Designing a minibinder against a MafI family immunity protein

The target is a MafI family immunity protein from Actinomycetes.

Target sequence: MDAVEYTAEIKELLEESLISTPSVAVDVRDLLVAGEFSLAFDTMCSWIYEDELPISSDFYERLVRLSEDLGSHDLITLMHELVTG

Starting binder sequence: MVFVLEIVIAKLAKRLREVERLVASGEKPKGSGVSPEELVPILERVISFEDPKYRSKEFRERLRESQ

The predicted pose of the binder on its target:
């Protein structure tokens, strides 16, 4: 993926997520503008996980694909427990 | 409860230290949409928001409600 593709995919996941705290969205977007895609991904995932927000299996598979491409693997195994059909 | 939040804060702090070194040396990170000088305050803000003290907002609100 290139920078445009990372930005688009992470923004889509952020919008589809149950994250409702506006400051999280600002932080993720600022990291994307700065080109810090791995950190933006990790920040988004950390809020989903810590707030125990449910995610679909399709959402999780998209996270897995991004984690492999970004090389950011710390969170993704933990995120599996949030999957709800 | 060792948390994803602590892992992410450690990664953000590591990146902040790296960017601070780039500012000092005058180098630029590859692929960045902003200068290293602009990136420092962004990382500092994100770290402060991810900090466990900030995440304990619910705890502080519960204490306030119990008074």
């Amino acid at each position: 993926m290139d920078a445009v593709e990372y930005t688009a995919e992470i923004k889509e996941l952020l919008e589809e997520s149950l994250i409702s705290t506006p400051s999280v969205a600002v932080d993720v977007r600022d990291l994307l503008v700065a080109g810090e895609f791995s950190l933006a991904f990790d920040t988004m995932c950390s809020w989903i996980y810590e707030d125990e927000l449910p995610i679909s299996s399709d959402f999780y598979e998209r996270l897995v694909r991004l984690s492999e491409d970004l090389g950011s693997h710390d969170l993704i195994t933990l995120m599996h427990e949030l999957v709800t059909g | 409860m060792v948390f994803v939040l602590e892992i992410v804060i450690a990664k953000l702090a590591k990146r902040l230290r790296e960017v601070e070194r780039l500012v000092a040396s005058g180098e630029k990170p590859k692929g960045s949409g902003v200068s290293p000088e602009e990136l420092v305050p962004i990382l500092e803000r994100v770290i402060s928001f991810e900090d466990p003290k900030y995440r304990s907002k619910e705890f502080r609100e519960r204490l306030r409600e119990s008074q």

Every structure and every effect on binding described here comes from computation, not from experiment.

1. The replacement G31W, in the binder's connecting loop, leaves predicted binding unchanged. Glycine only grazes target A34 and G35, and the much larger tryptophan only grazes G35, so the added bulk finds no real purchase. The starting binder remains the parent sequence, meaning the best design so far, on which the next candidate is built.

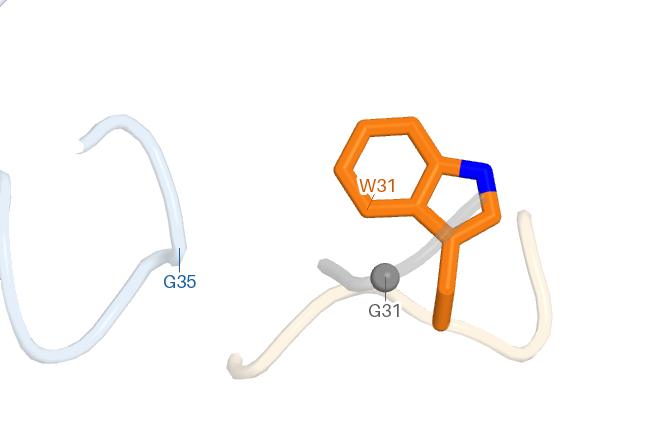
G31W beside target G35, with the old side chain gray, the new one orange and the target blue. Each close-up shows one of several predicted models, with close polar atoms joined by dashes; the discussion ignores those that don't recur across predictions.

2. With V8N and R15W in helix 1, predicted binding is weaker. V8 rests against target D42, S46 and L75, whereas asparagine keeps only D42 and adds a hydrogen bond to target T43. W15 still meets target E36 and L39, but trades arginine's salt bridge to E36 for a hydrogen bond. Lost nonpolar packing, lost charge pairing or both could be responsible, and neither replacement is kept.

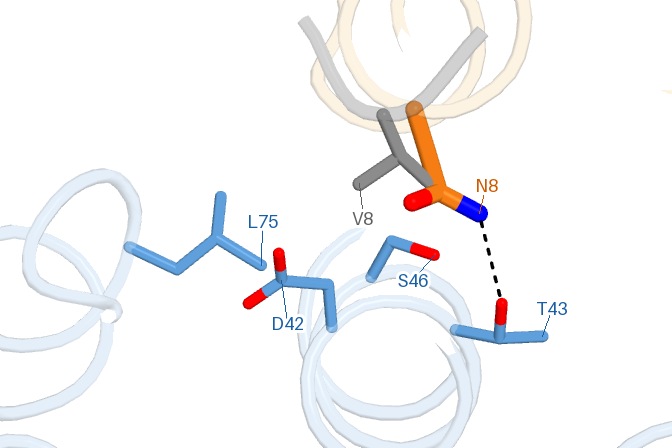
V8N among target D42, T43, S46 and L75.

3. Y54F and R55Q, in helix 2, make no appreciable difference to predicted binding. R55 lies against target W47 and E50 and pairs with D51. Glutamine gives all this up, while F54 merely brushes W47. Binder S32 and F49 also lose contacts, so these interactions appear dispensable here. The parent sequence stays.

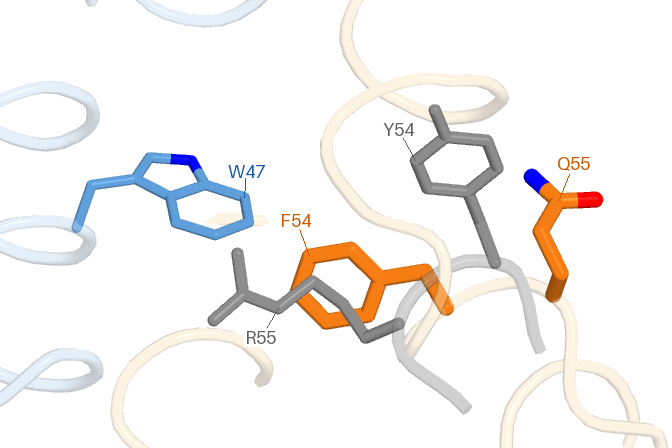
R55Q and Y54F near target W47, with the old binder overlaid on the new pose.

4. Predicted binding is unchanged by E50T, R55I and F59I in helix 2. Binder E50 hydrogen-bonds to target S46 and W47, but the shorter threonine hardly reaches W47. I55 loses the arginine's contacts, and position 59 has no lasting contact either way. The contacts do not explain why these losses cost so little. Nothing is carried forward.

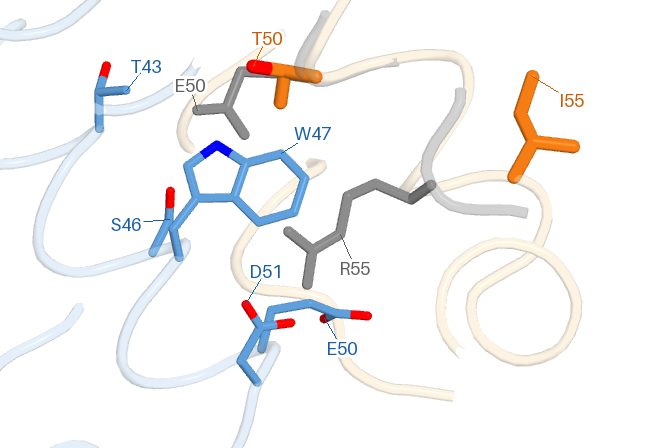
E50T and R55I with target T43, S46, W47, E50 and D51.

5. The candidate carrying Y54W in helix 2 matches the parent sequence in silico. Neither ring engages the target steadily, which probably explains the indifference, and tyrosine stays.

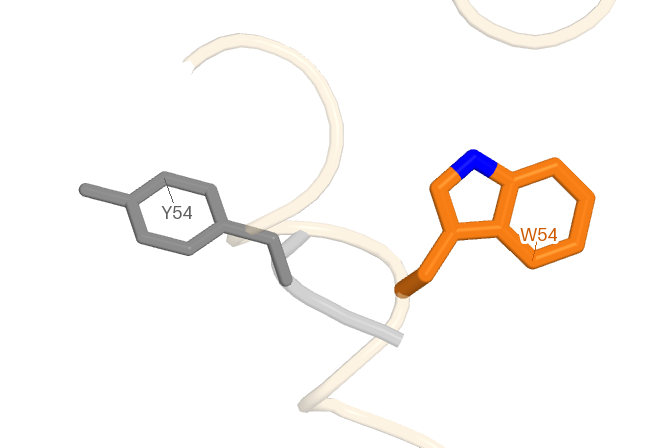
Y54W, with the old binder overlaid on the new pose and no target residue near enough to draw.

6. E20K, in helix 1, brings neither a predicted gain nor a loss. The target site is rich in acidic residues, but neither side chain at binder position 20 engages it, so the new positive charge has no direct partner. E20 is retained.

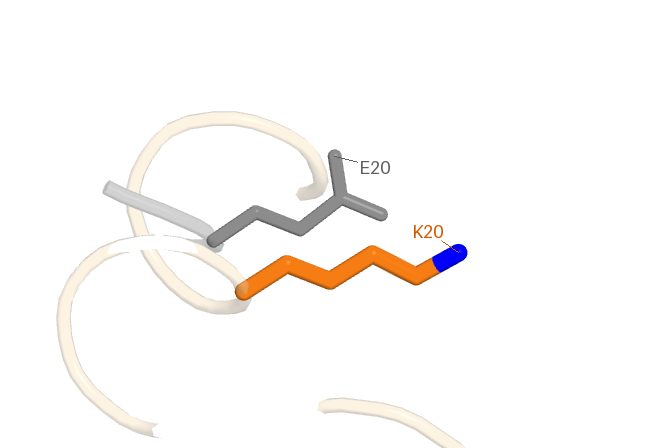
E20K, with no target residue close enough to show.

7. R45G and R55L, in helix 2, leave predicted binding about level. Glycine removes the salt bridges from R45 to target D27 and D30, and leucine abandons target W47, E50 and D51. Salt bridges often yield little net energy because charged groups are also well satisfied by water, which may be the case here. The parent sequence stands.

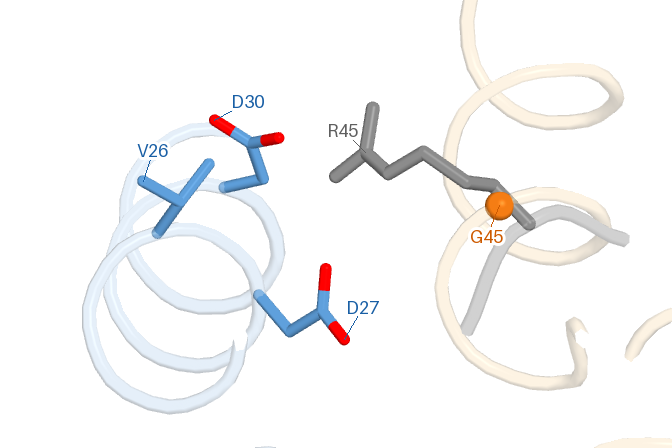
R45G opposite target V26, D27 and D30.

8. After I7V and L12A in helix 1, predicted binding is essentially the same. V7 keeps the contact with target D74 and adds L75, while A12 still reaches target L39. Elsewhere, some small contacts form and others break. Shorter nonpolar side chains seem adequate at these positions, but they are not adopted.

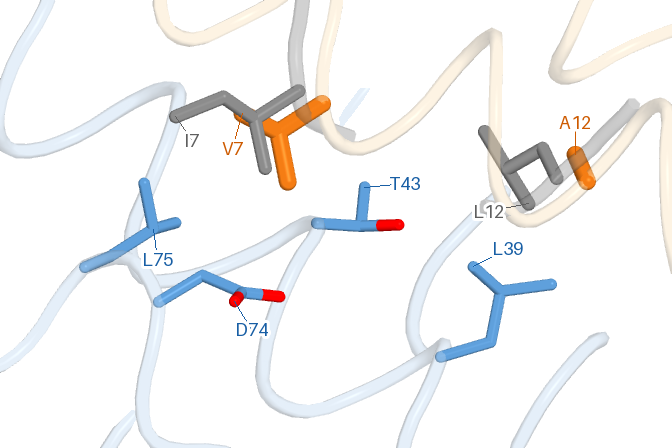
I7V and L12A with target L39, T43, D74 and L75.

9. K11R in helix 1, with I42R and L43M in helix 2, produces a large predicted loss. In the parent sequence, K11 forms salt bridges with target D42 and D74 and a hydrogen bond with S72. Binder I42 leans on target D30, and L43 skims target L31 and L39. The candidate cannot be placed reliably on the target, so its contacts are unknown. Either bulky arginine might disrupt the fit, but no replacement can be blamed individually, and all are discarded.

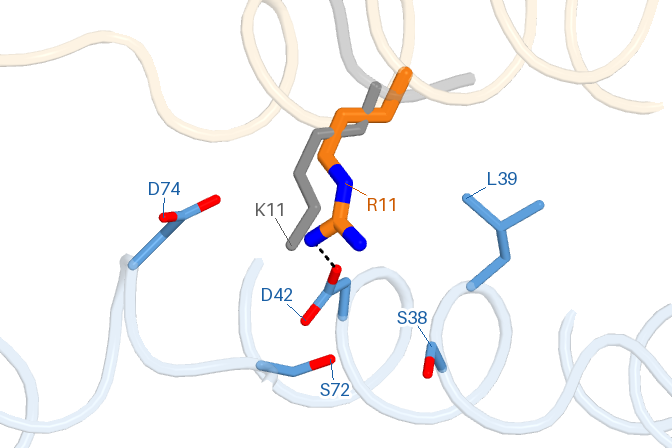
K11R with target S38, L39, D42, S72 and D74.

10. L12T, in helix 1, has no clear effect on predicted binding. Threonine makes only glancing contact with target L39, where leucine sat firmly, and binder R60 gains a salt bridge to target D51. Together with candidate 8, this suggests that position 12 does not need a large side chain. The parent sequence keeps its leucine.

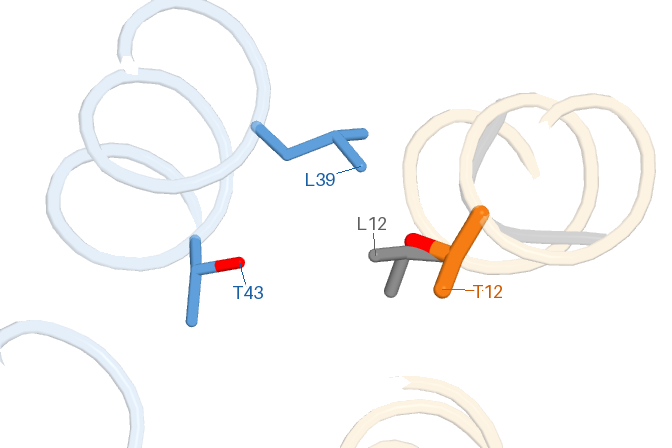
L12T next to target L39 and T43.

11. L39H, in the binder's helix 2, is predicted to boost binding. Leucine simply lies against target E36, whereas histidine keeps that contact, hydrogen-bonds to E36 and also reaches target A34. A ring that can donate a hydrogen bond plausibly suits this acidic neighbour better than a hydrocarbon does. The surroundings adjust too: the backbone hydrogen bond of binder G33 moves from target A34 to V33, binder R55 bonds to the backbone of target S46, and binder L5 and V8 lose some packing. L39H enters the parent sequence.

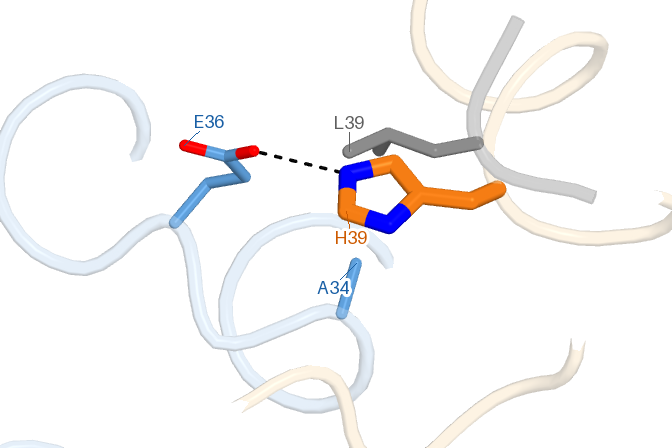
L39H alongside target A34 and E36.

12. With M1G and V2G at the binder's N-terminus and F49N in helix 2, predicted binding is improved. F49 by now only skirts target D27 and W47, while asparagine donates a hydrogen bond to D27. The glycines lightly touch target E50, which their predecessors did not, and binder L5 settles back against that residue. Exchanging an underused aromatic ring for a polar partner is a reasonable explanation, although the more flexible terminus may also contribute. All three replacements are carried forward.

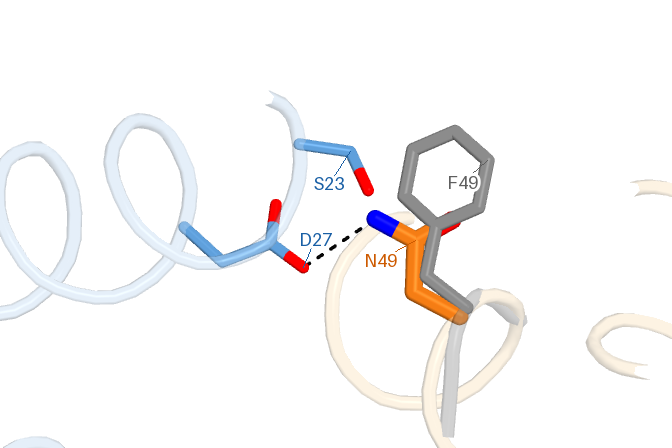
F49N near target S23 and D27.

13. V4A in helix 1 and E50Q in helix 2 leave predicted binding unchanged. Alanine keeps valine's contacts with target S46 and Y49 but loses L75, and the backbone of binder residues 2 to 5 now hydrogen-bonds to target E50. Binder Q50 retains the hydrogen bond to target W47 but not to S46. The new backbone bonds may offset the losses. The parent sequence is unaltered.

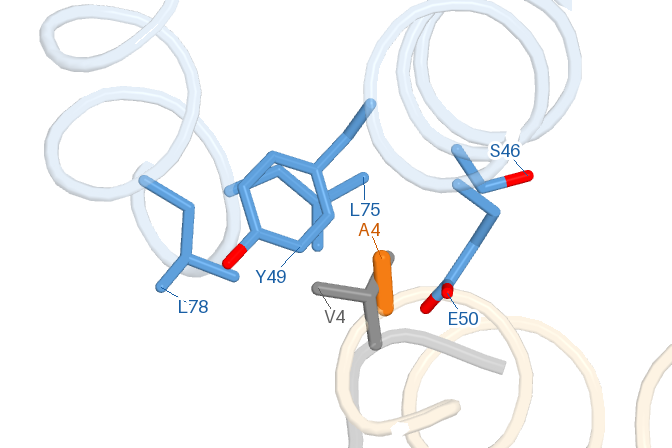
V4A amid target S46, Y49, E50, L75 and L78.

14. The candidate with F3E in helix 1 and P52A in helix 2 outperforms the parent sequence in silico. Direct contacts hardly explain this: E3 gives up phenylalanine's packing against target L78 and only brushes target E50, and neither residue at position 52 holds the target. Nearby, however, binder K53 now lies on target W47 and pairs with D51, binder K57 pairs with target E50, and binder R55 leaves W47. Removing proline may let helix 2 present these lysines better, though the replacements are not tested separately. Both join the parent sequence.

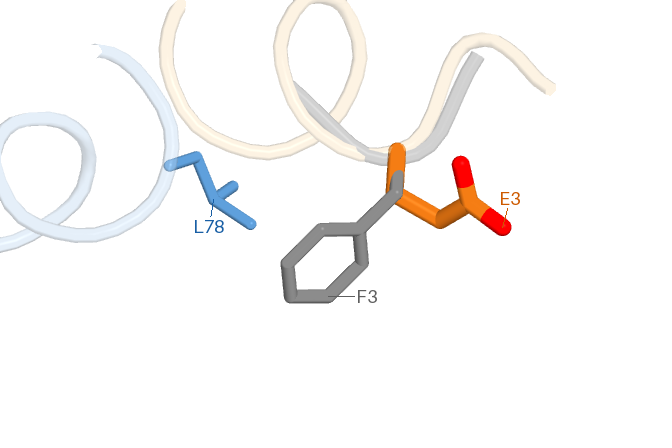
F3E beside target L78.

15. E3N and K11R in helix 1, with S32V in the loop, are predicted to diminish binding. R11 keeps lysine's links to target D42 and S72 but loses the salt bridge to D74. V32 lacks the hydroxyl group of serine, and the hydrogen bond to the backbone of target A34 disappears. N3 has no lasting contact, and binder I7, G33 and H39 each lose an interaction. K11R also features in candidate 9, which hints that lysine fits this acidic spot better, but the altered loop could matter as well. The candidate is dropped.

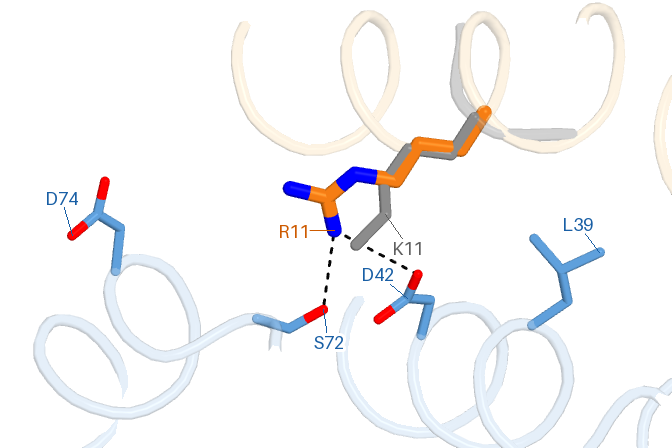
K11R facing target L39, D42, S72 and D74.

16. Predicted binding holds steady with R62A, late in helix 2. Neither arginine nor alanine makes a persistent target contact, so there is presumably little to lose. R62 stays.

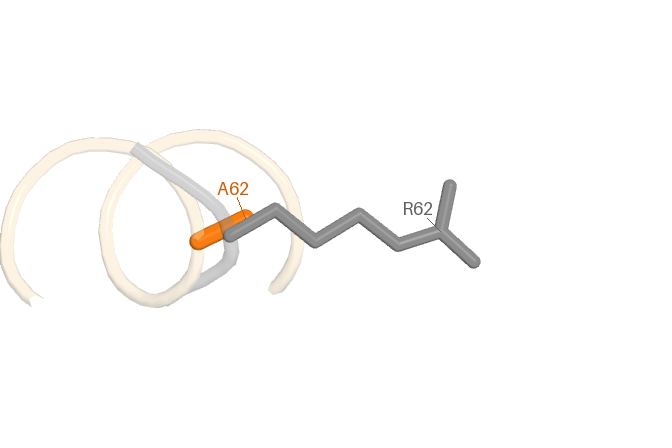
R62A, with no target residue within drawing range.

17. Combining V4A in helix 1 with E50Q and E61A in helix 2 gives no predicted change in binding. A4 again loses target L75 while the binder's N-terminal backbone hydrogen-bonds to target E50, apparently an even trade. Q50 preserves the hydrogen bonds to target S46 and W47, and position 61 stays out of contact. None of these replacements is adopted.

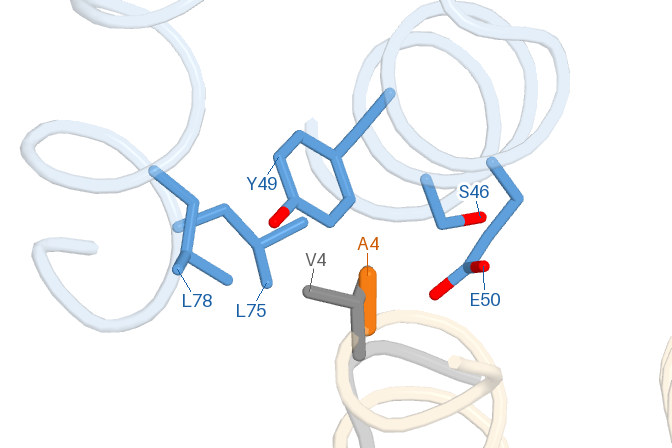
V4A with target S46, Y49, E50, L75 and L78.

18. E50Q and Y54L, in helix 2, perform on a par with the parent sequence in silico. Glutamine bonds to target S46 and W47 just as glutamate does, suggesting that the negative charge is unnecessary. Position 54 has no stable target contact before or after. The parent sequence remains.

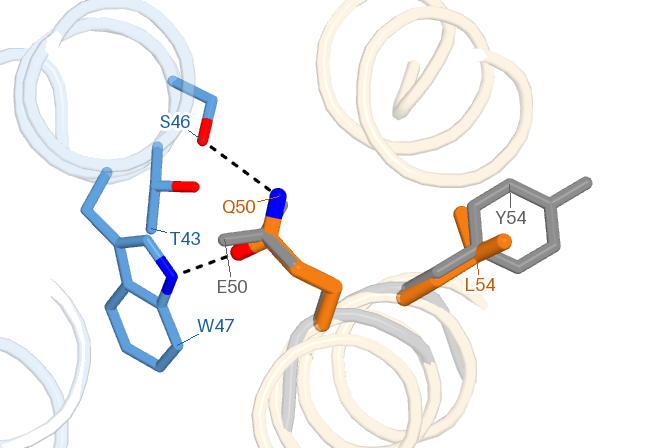
E50Q and Y54L with target T43, S46 and W47.

19. With V4A and I7V in helix 1 and K53R in helix 2, predicted binding is reduced. A4 gains target E50 but loses S46 and Y49, and V7 scarcely reaches target D74. R53 stays on target W47 but leaves D51 for S23, V24 and D27, while binder S32, G33 and H39 lose contacts with target V33 and A34. V4A and I7V are each tolerated in earlier combinations, so suspicion falls on the redirected arginine or on the replacements acting together. They are not kept.

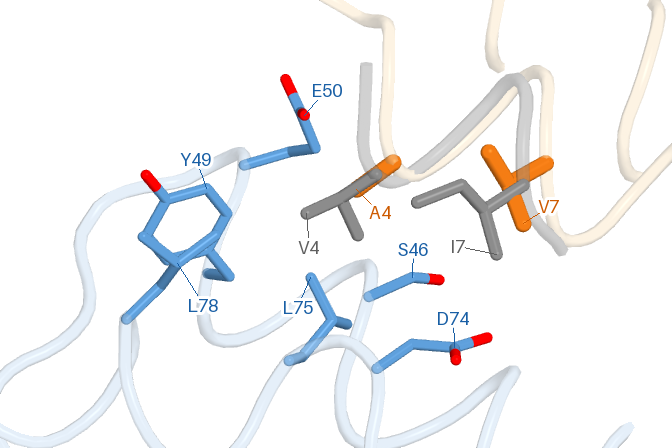
V4A and I7V with target S46, Y49, E50, D74, L75 and L78.

The best design overall is candidate 14, which carries M1G, V2G, F3E, L39H, F49N and P52A. Its predicted binding is far stronger than that of the starting binder, and its interface is modelled with confidence.

Final binder sequence: GGEVLEIVIAKLAKRLREVERLVASGEKPKGSGVSPEEHVPILERVISNEDAKYRSKEFRERLRESQ

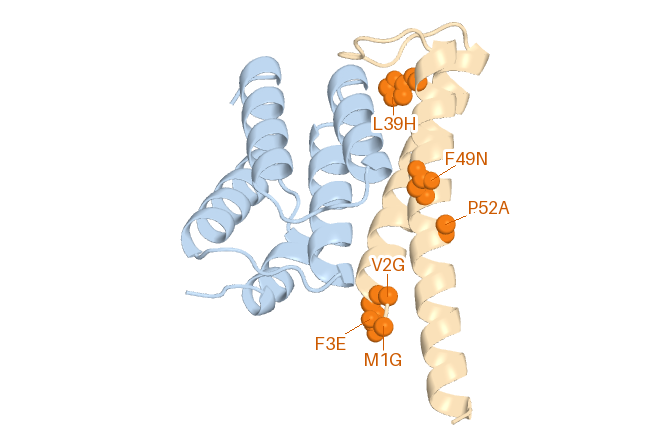
The whole final complex, with the target pale blue, the binder pale orange and side chains that differ from the start as orange spheres.

The predictions favor a binder that offers this acidic surface hydrogen-bond donors and well-placed positive charges, supported by modest nonpolar packing. In helix 1, that means lysine at 11 for target D42, S72 and D74, arginine at 15 for target E36, and valine at 8 against target D42 and S46. Binder positions 4, 7 and 12 add packing and can accept smaller residues in some combinations. In the loop, binder S32 and G33 hold the backbone of target A34 and V33.

In helix 2, histidine at 39, facing target E36, is the only predicted gain traced to a single replacement. The favored design also has nonpolar I42 and V46 against target L31, asparagine at 49 for target D27, and alanine at 52, with lysines at 53 and 57 meeting target W47, D51 and E50. Binder position 50 accepts glutamate or glutamine, and the salt bridges of binder R45 and R55 appear dispensable in the starting design.

Replacements far from the target generally do little. The predictions argue against arginine at binder positions 11, 42 or 53, asparagine at 8, tryptophan at 15 and valine at 32, although each of these warnings comes from candidates with more than one replacement.